Side-chain replacements in a nanobody against a Caudoviricetes transcriptional regulator

The site on this putative transcriptional regulator, from an unclassified Caudoviricetes phage, posed a problem of mixed chemistry. Its helices presented leucine and alanine beside lysine, histidine and amide side chains, so a binder had to cover nonpolar surface while accommodating charges and hydrogen-bonding groups. All structures and binding effects described here were predictions from modelled interfaces, and none was measured.

Target sequence: MKKMQRGERAEMLIDGAIRVIAKNGWDNLTRELVATECGVATGTVSFAFGTMEKLRDALITHAIERHTESDTMLHIIGKGLASGNEIARNAPADVKQAALNQLM

Starting nanobody: QVQLQESGGGLVQAGGSLRLSCAASGSTFTFYVMGWYRQAPGKQRELVAHSFLDLLERYADSVKGRFTISRDNAKNTVYLQMNSLKPEDTAVYYCNAKDIPTPSRRYDYWGQGTQVTVSS

Modelled complex:
């Protein structure tokens, strides 16, 4: 059996979570939806990230790095800003502006 | 069901002030954008001011320096302080809130409006 390294598993789960968000929106993100999307047990998601707060932080970090790639990245950043997330609020000004402009 | 309710309109003399309030109910999350539009008789509805969270505020040129938008995100309430009012400011003022439930879906919510009348 091929073992996935911790970093590779986290990246696969982040990619799956982004697909969940694209379809269902940020506010409907759950461990169960991510697990279903990725074809893994819910415990795998919990093991990789611990809390939903940690998963949301990882998603926001990922989206900031890739903010030009899709409306989903801007959606994630904007929802982070709306919730007062520190990573989102400390993002570069042009990245925050892009996320806010998506509403217009 | 999200509902927006404006208050604070009325009749005021030119040079006077009014403060409009708009409270959103039926939502458990903070709207990205809340703001104010106005419509005078025979004219198109126009943006007055909007606030992107607590981060960015934008104003129509005609109200800059006289109007100030502010918001209380904990209460999902937005305010418009209107100073140095002119007869040209006479209009129905509408509260607006915008929601993006998914990356591809946009919802606008509108209040019923509050009349502001500025007399000479």
């Amino acid at each position: 059996m091929k073992k996935m390294q911790r970093g590779e598993r986290a990246e696969m789960l982040i990619d799956g979570a982004i697909r969940v968000i694209a379809k269902n929106g940020w506010d409907n993100l759950t461990r169960e939806l991510v697990a279903t999307e990725c074809g893994v047990a819910t415990g795998t998601v919990s093991f990789a990230f611990g809390t939903m707060e940690k998963l949301r932080d990882a998603l926001i970090t990922h989206a900031i790095e890739r903010h030009t790639e899709s409306d989903t990245m801007l959606h994630i950043i904007g929802k982070g800003l709306a919730s007062g997330n520190e990573i989102a609020r400390n993002a570069p000004a042009d990245v925050k502006q892009a996320a806010l402009n998506q509403l217009m | 069901q999200v509902q927006l309710q404006e208050s604070g309109g009325g009749l005021v003399q030119a040079g006077g002030s009014l403060r409009l309030s708009c409270a959103a109910s039926g939502s458990t999350f903070t709207f990205y954008v809340m703001g104010w539009y106005r419509q005078a008789p025979g004219k198109q509805r126009e943006l007055v001011a909007h606030s992107f969270l607590d981060l960015l505020e934008r104003y129509a040129d005609s109200v800059k320096g006289r109007f100030t938008i502010s918001r209380d995100n904990a209460k999902n309430t937005v305010y418009l302080q209107m100073n140095s009012l002119k007869p040209e400011d006479t209009a129905v003022y509408y509260c607006n809130a915008k929601d993006i439930p998914t990356p591809s879906r946009r919802y606008d919510y509108w209040g019923q409006g509050t009349q502001v009348t500025v007399s000479s």

Residues are numbered sequentially along each chain, without an antibody numbering scheme. Every replacement was made in the binder and compared with the incumbent, the best design up to that point.

Trial 1. The CDR3 replacement p.Pro103Phe was predicted to impair binding severely. Proline had rested against target Ala22, Asp71, Thr72 and His75, whereas the phenylalanine variant could not be placed on the target with confidence. A large aromatic ring may have fitted this spot poorly, and the loop also lost proline's restraint on its backbone. The starting design remained the incumbent.

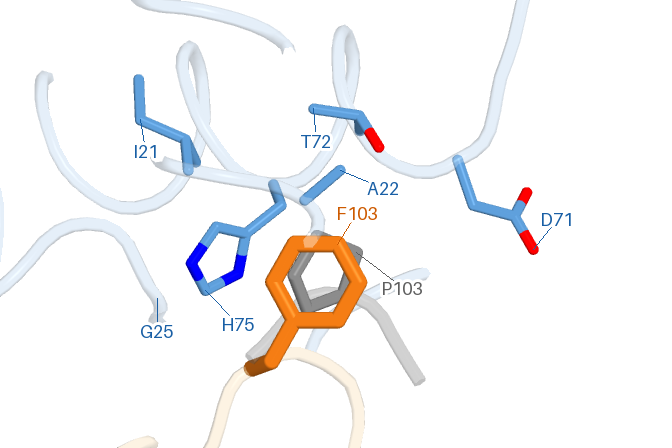
Binder p.Pro103Phe near target Ala22, Asp71, Thr72 and His75, with the old side chain gray, the new one orange and target residues blue. These views use one predicted model apiece and draw its polar contacts as dashes; the text goes by what most predictions agree on, which may be fewer bonds.

Trial 2. Together, p.Tyr32Glu in CDR1 and p.Phe52Leu in CDR2 were predicted to improve binding. Tyrosine had lain against target Gly78, Lys79, Ala82 and Leu103. Glutamate kept contact with Lys79 and Ala82 and formed a salt bridge to the lysine, although it approached the like-charged target Asp27. At binder position 52, leucine retained target Leu103 and exchanged Leu100 and Met104 for Leu81. This trial alone could not apportion the credit, and both replacements were carried forward.

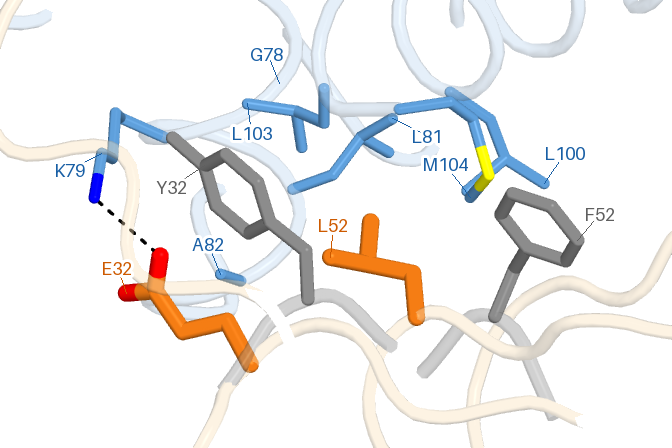
Binder p.Tyr32Glu and p.Phe52Leu with target Lys79, Leu81, Ala82, Leu100, Leu103 and Met104.

Trial 3. With p.Val33Lys in CDR1, the nanobody was predicted to bind more weakly. Valine had packed against target Leu103, but lysine only grazed Leu103 and Met104, and binder His50 lost its contact with Met104. A charged tip was probably a poor match for these nonpolar side chains. Valine stayed.

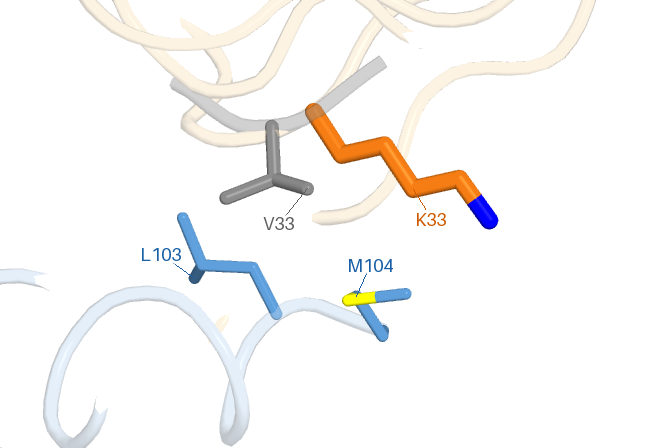
Binder p.Val33Lys beside target Leu103 and Met104.

Trial 4. Removing the side chain in CDR2 through p.Leu52Gly was computed to be unfavorable. Leucine had touched target Leu81 and Leu103, while glycine made no lasting contact. A new salt bridge between binder Asp54 and target Arg89 did not offset the change, suggesting that this patch needed hydrophobic cover. The incumbent kept Leu52.

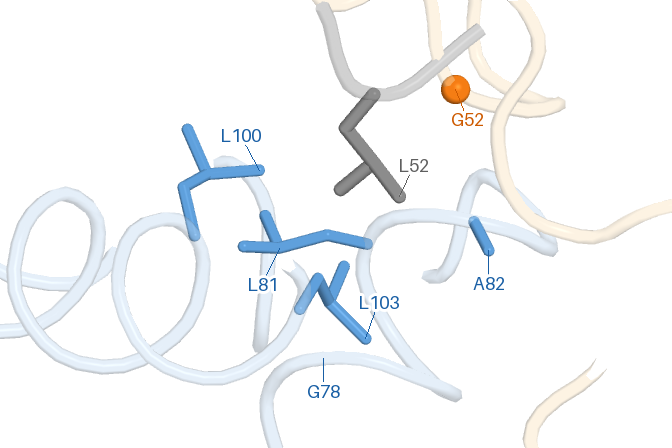
Binder p.Leu52Gly with target Leu81, Ala82, Leu100 and Leu103.

Trial 5. The p.Pro103Asn variant was far inferior by the score. In the incumbent, this CDR3 proline contacted target Ala22, Thr72 and His75, and its backbone hydrogen-bonded to Gln102. Asparagine reached only Asp71 and His75, and the adjacent binder Thr102 came away from target Asn24 and Gly25. That spread to a neighbor suggested that proline helped shape the loop, and it was retained.

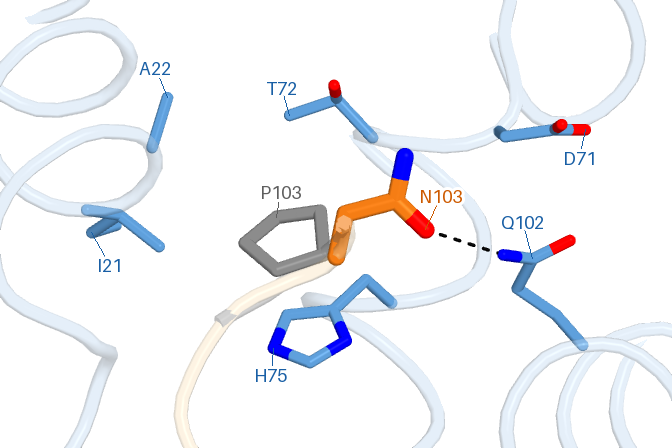
Binder p.Pro103Asn among target Ala22, Asp71, Thr72, His75 and Gln102.

Trial 6. The reversion p.Leu52Phe left predicted binding essentially unchanged. Phenylalanine covered target Ala82, Leu100, Leu103 and Met104 in place of leucine's Leu81 and Leu103, while binder Leu55 picked up Leu81. Either hydrophobic side chain apparently served, and the incumbent kept leucine. Because this variant differed from the start only by Glu32, it pointed to the glutamate as the main source of the gain in trial 2.

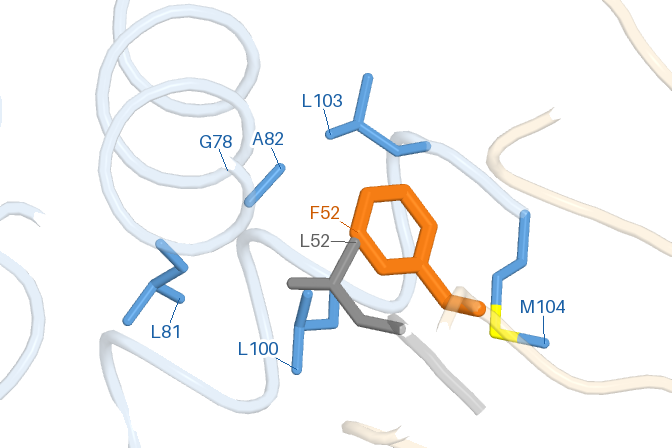
Binder p.Leu52Phe with target Leu81, Ala82, Leu100, Leu103 and Met104.

Trial 7. Shortening a CDR3 side chain with p.Ile100Ala was predicted to improve binding. Alanine preserved both the backbone hydrogen bond to target Lys79 and the packing against Leu103. Meanwhile, binder Glu32 gained target Leu103 and no longer lay close to Asp27, and binder Leu52 shifted from target Leu81 to Leu100 and Met104. A methyl group seemed sufficient here and may have let the surrounding residues settle better. This design became the incumbent.

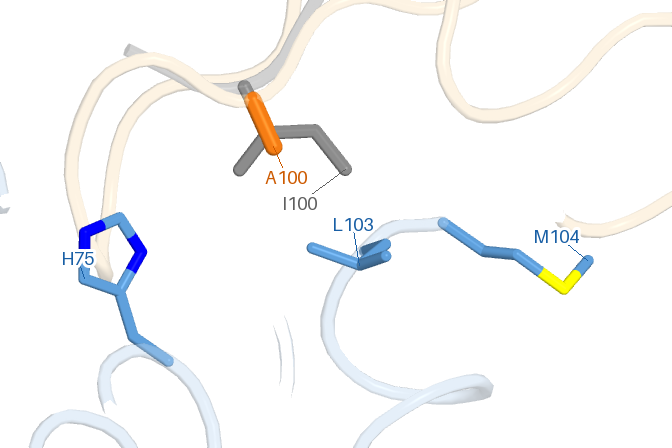
Binder p.Ile100Ala near target His75, Leu103 and Met104.

Trial 8. Further along CDR3, p.Tyr107Ala was computed to be about neutral. Neither tyrosine nor alanine engaged the target consistently, which fitted a position outside the interface. A salt bridge appeared between binder Asp99 and target Lys79 without an evident benefit, and the replacement was not carried forward.

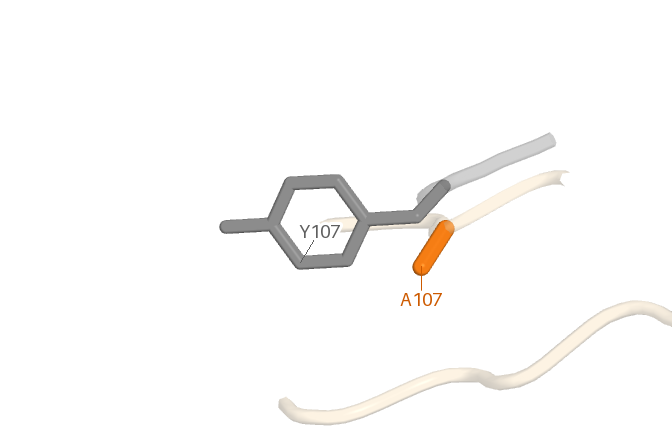
Binder p.Tyr107Ala, with no target residue near enough to be drawn.

Trial 9. The nanobody carrying p.Ala100Tyr was predicted to bind much more weakly. Tyrosine kept alanine's contacts with target Lys79 and Leu103 and added a hydrogen bond to the Leu103 backbone. However, binder Pro103 and Arg106 both lost their hydrogen bonds to target Gln102. The bulky ring probably displaced the rest of CDR3, costing more than its own new bond supplied. Alanine remained.

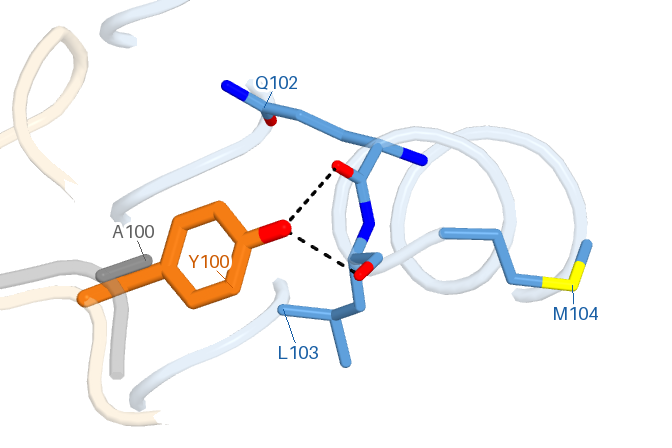
Binder p.Ala100Tyr beside target Gln102, Leu103 and Met104.

Trial 10. Near the start of CDR3, p.Lys98Leu was inferior by the score. Lysine had packed against target Met104, and leucine touched both Met104 and Leu103. Elsewhere, binder Glu32 again neared target Asp27, and binder Leu52 returned from target Leu100 and Met104 to Leu81. The local contacts did not explain the loss, though lysine's length or charge may have mattered. The incumbent was unchanged.

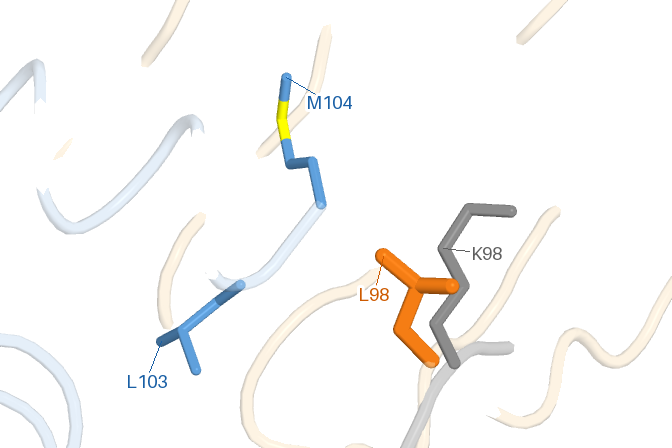
Binder p.Lys98Leu with target Leu103 and Met104.

Trial 11. Combining p.Leu56Phe in CDR2 with p.Pro103Ile in CDR3 was computed to be strongly unfavorable. Phenylalanine added target Lys96 and Gln97 to leucine's contact with Leu100, and isoleucine kept proline's contacts while adding Asp71. Other binder residues lost ground: Val33 left target Leu103, Leu55 left Leu81, and Thr102 left Asn24. Broader contact at the replaced positions thus did not ensure a better model. The two effects could not be separated, and neither replacement was kept.

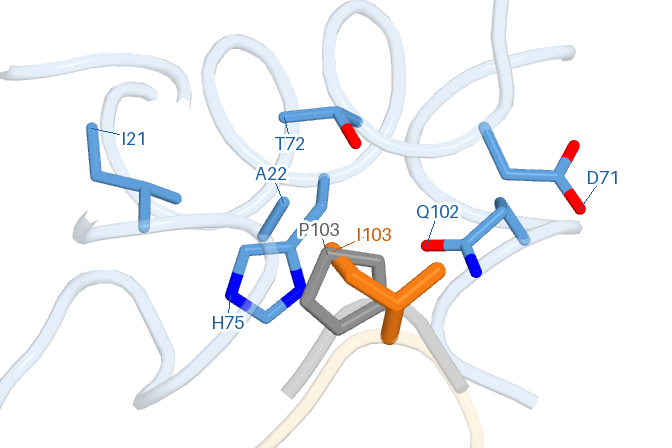
Binder p.Pro103Ile among target Ala22, Asp71, Thr72, His75 and Gln102.

Trial 12. Truncation by p.Lys98Ala was predicted to impair binding. Alanine no longer reached target Met104, binder Ala100 lost target Leu103, and the hydrogen bonds from binder Pro103 and Arg106 to target Gln102 disappeared. Since leucine had also fallen short, hydrophobic contact alone seemed not to account for lysine's contribution. Lys98 stayed.

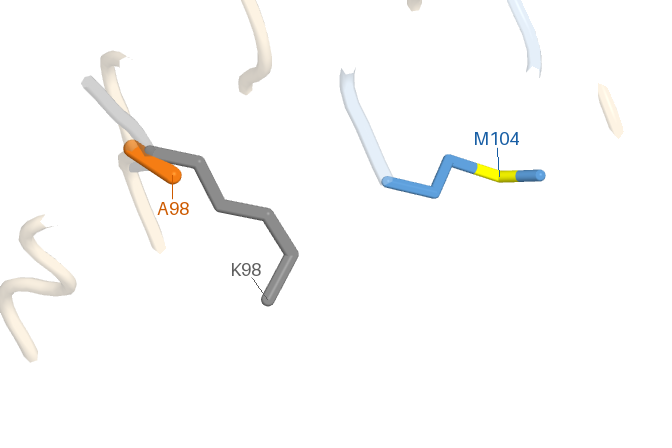
Binder p.Lys98Ala near target Met104.

Trial 13. The design with p.Pro103Leu was predicted to bind more weakly, though the penalty was smaller than with phenylalanine or asparagine. The new side chain touched target Asp71, His75 and Gln102, but proline's contacts with Ala22 and Thr72 and its backbone hydrogen bond were gone. Binder Thr102 again lost target Asn24. Aromatic, polar and aliphatic substitutes had all fared worse, suggesting a need for proline's compact, rigid ring, which was retained.

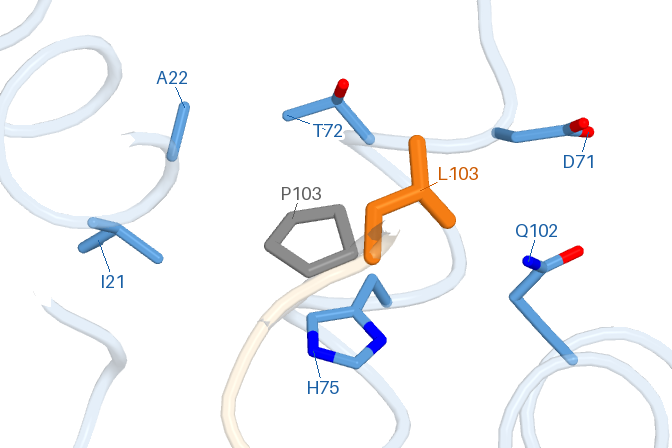
Binder p.Pro103Leu with target Ala22, Asp71, Thr72, His75 and Gln102.

Trial 14. In CDR1, p.Val33Leu was superior by the score. Valine had been touching target Leu103 and Met104. Leucine contacted only Leu103, while the binder's framework Leu47 took up Met104, and binder Leu52 and Leu56 gained target Leu81 and Lys96, respectively. Unlike lysine, leucine added reach without charge, which plausibly suited this nonpolar surface and redistributed the packing around it. The replacement entered the incumbent.

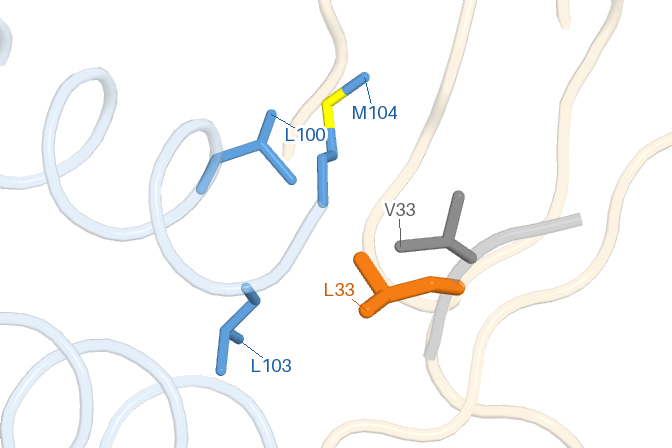
Binder p.Val33Leu beside target Leu100, Leu103 and Met104.

Trial 15. Paired replacements p.Leu55Ile in CDR2 and p.Ala100Gln in CDR3 were predicted to impair binding greatly. Binder position 55 barely met the target with either side chain, and glutamine kept alanine's contacts with target Lys79 and Leu103. Yet binder Glu57 and Arg106 lost hydrogen bonds to target Gln97 and Leu103, respectively, and binder Arg58 stopped packing against Asn101. Crowding at position 100 would fit the earlier trials, but the isoleucine could not be excluded as a cause. Both were discarded.

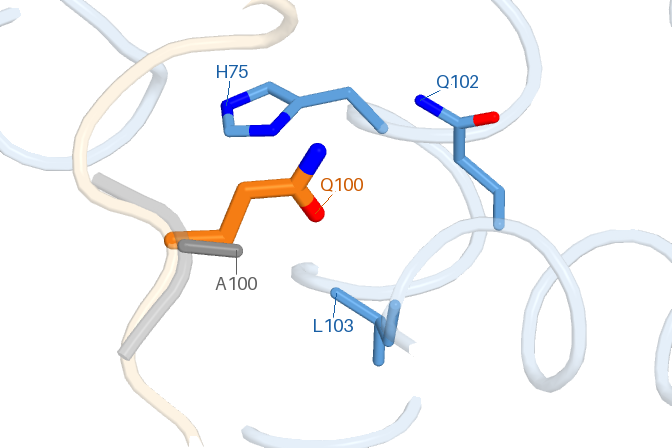
Binder p.Ala100Gln near target His75, Gln102 and Leu103.

Trial 16. A design bearing p.Glu32Asp in CDR1 and p.Arg58Ser in CDR2 was far inferior by the score. Aspartate preserved the salt bridge to target Lys79 and the contact with Ala82. Serine lost arginine's hydrogen bond and packing with target Asn101, and binder Leu33, Leu47 and Leu56 also shed contacts. The missing arginine was the more visible change, but a shorter acid might also have pulled the binder out of position. The incumbent stood.

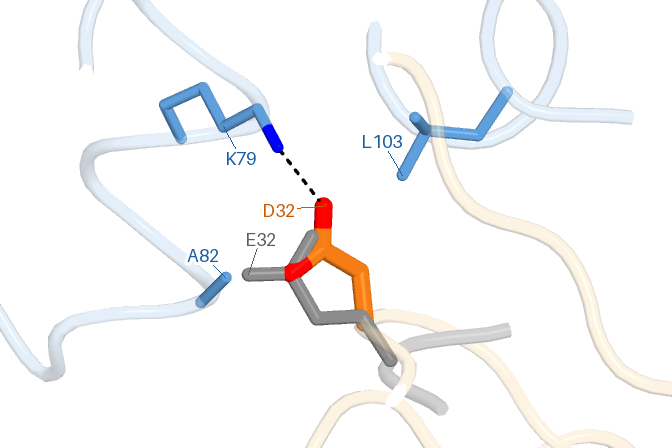
Binder p.Glu32Asp with target Lys79, Ala82 and Leu103.

Trial 17. The CDR3 replacement p.Arg106Trp was computed to be highly unfavorable. Arginine had packed against target Gln102 and Leu103 and hydrogen-bonded to both backbones. With tryptophan, no reliable bound arrangement emerged. A rigid indole probably could not reproduce the way a flexible arginine offers several donors to carbonyls at the end of a helix. Arginine was kept.

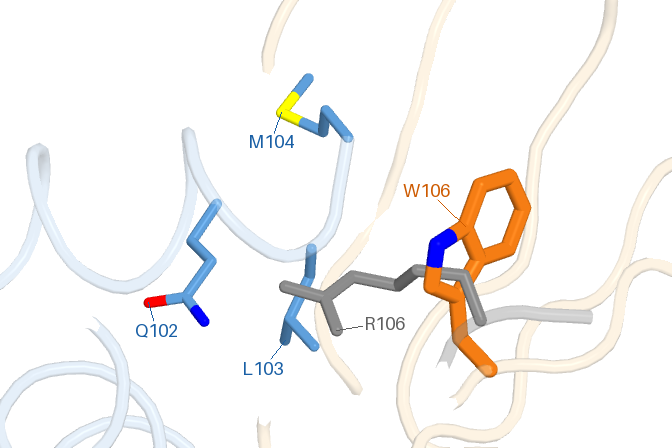
Binder p.Arg106Trp beside target Gln102, Leu103 and Met104.

Trial 18. On its own, p.Leu56Phe was predicted to make the nanobody bind far more weakly. Leucine had spanned target Lys96, Gln97 and Leu100, whereas phenylalanine touched only Leu100. Next along CDR2, binder Glu57 lost its backbone hydrogen bond to target Gln97, and Arg58 its packing against Asn101. The ring apparently disturbed this stretch, so it might also have contributed to the loss in trial 11. Leucine remained.

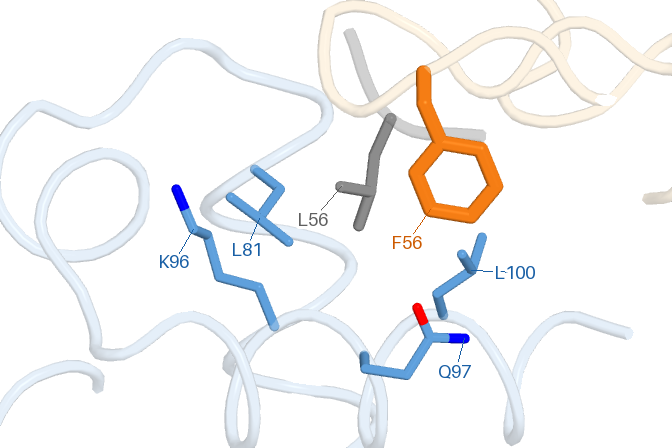
Binder p.Leu56Phe with target Leu81, Lys96, Gln97 and Leu100.

Trial 19. With p.Arg106Leu, predicted binding was severely impaired. Leucine merely brushed target Leu103 and could not supply arginine's hydrogen bonds to the Gln102 and Leu103 backbones. Binder Leu47 also lost target Met104. Together with the tryptophan result, this suggested that arginine's reach and polar tip mattered more than nonpolar bulk. The incumbent was retained.

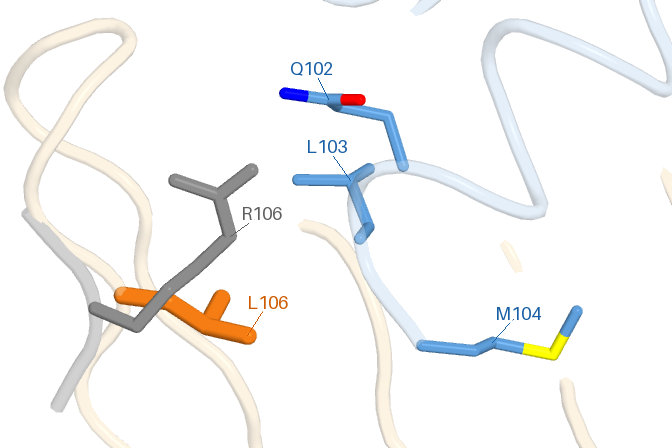
Binder p.Arg106Leu near target Gln102, Leu103 and Met104.

The best design overall was that of trial 14, carrying p.Tyr32Glu, p.Val33Leu, p.Phe52Leu and p.Ile100Ala. It was predicted to bind much more tightly than the start, and its interface was modelled with confidence.

Final nanobody: QVQLQESGGGLVQAGGSLRLSCAASGSTFTFELMGWYRQAPGKQRELVAHSLLDLLERYADSVKGRFTISRDNAKNTVYLQMNSLKPEDTAVYYCNAKDAPTPSRRYDYWGQGTQVTVSS

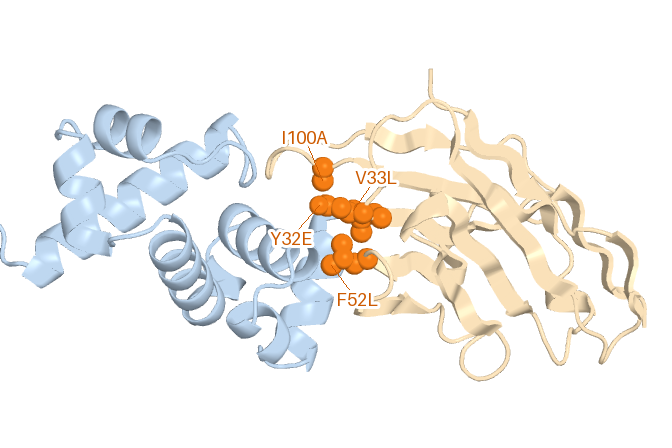
The whole final complex, with the target pale blue, the binder pale orange and side chains that differ from the start as orange spheres.

For this target, the predictions favored hydrophobic cover of Leu81, Leu100, Leu103 and Met104, bordered by specific polar contacts. On the binder, that meant leucine at 33, leucine or phenylalanine at 52, and leucine at 56 along target Lys96, Gln97 and Leu100. Glutamate at binder position 32 was favored opposite target Lys79, despite the nearby Asp27. Binder Arg58 against target Asn101 also appeared worth keeping, although it was never tested alone.

In CDR3, the predictions favored Lys98 beside target Met104, a small alanine at 100, Pro103 against target Ala22, Thr72 and His75, and Arg106 bonding to the target backbone at Gln102 and Leu103. Binder position 107 tolerated the loss of its ring. The changes to avoid, by these models, were lysine at 33, glycine at 52, aromatic bulk at 56 or 100, and any of the tested substitutes for Lys98, Pro103 or Arg106. An added contact was no assurance of a predicted gain, particularly when neighboring residues lost their own.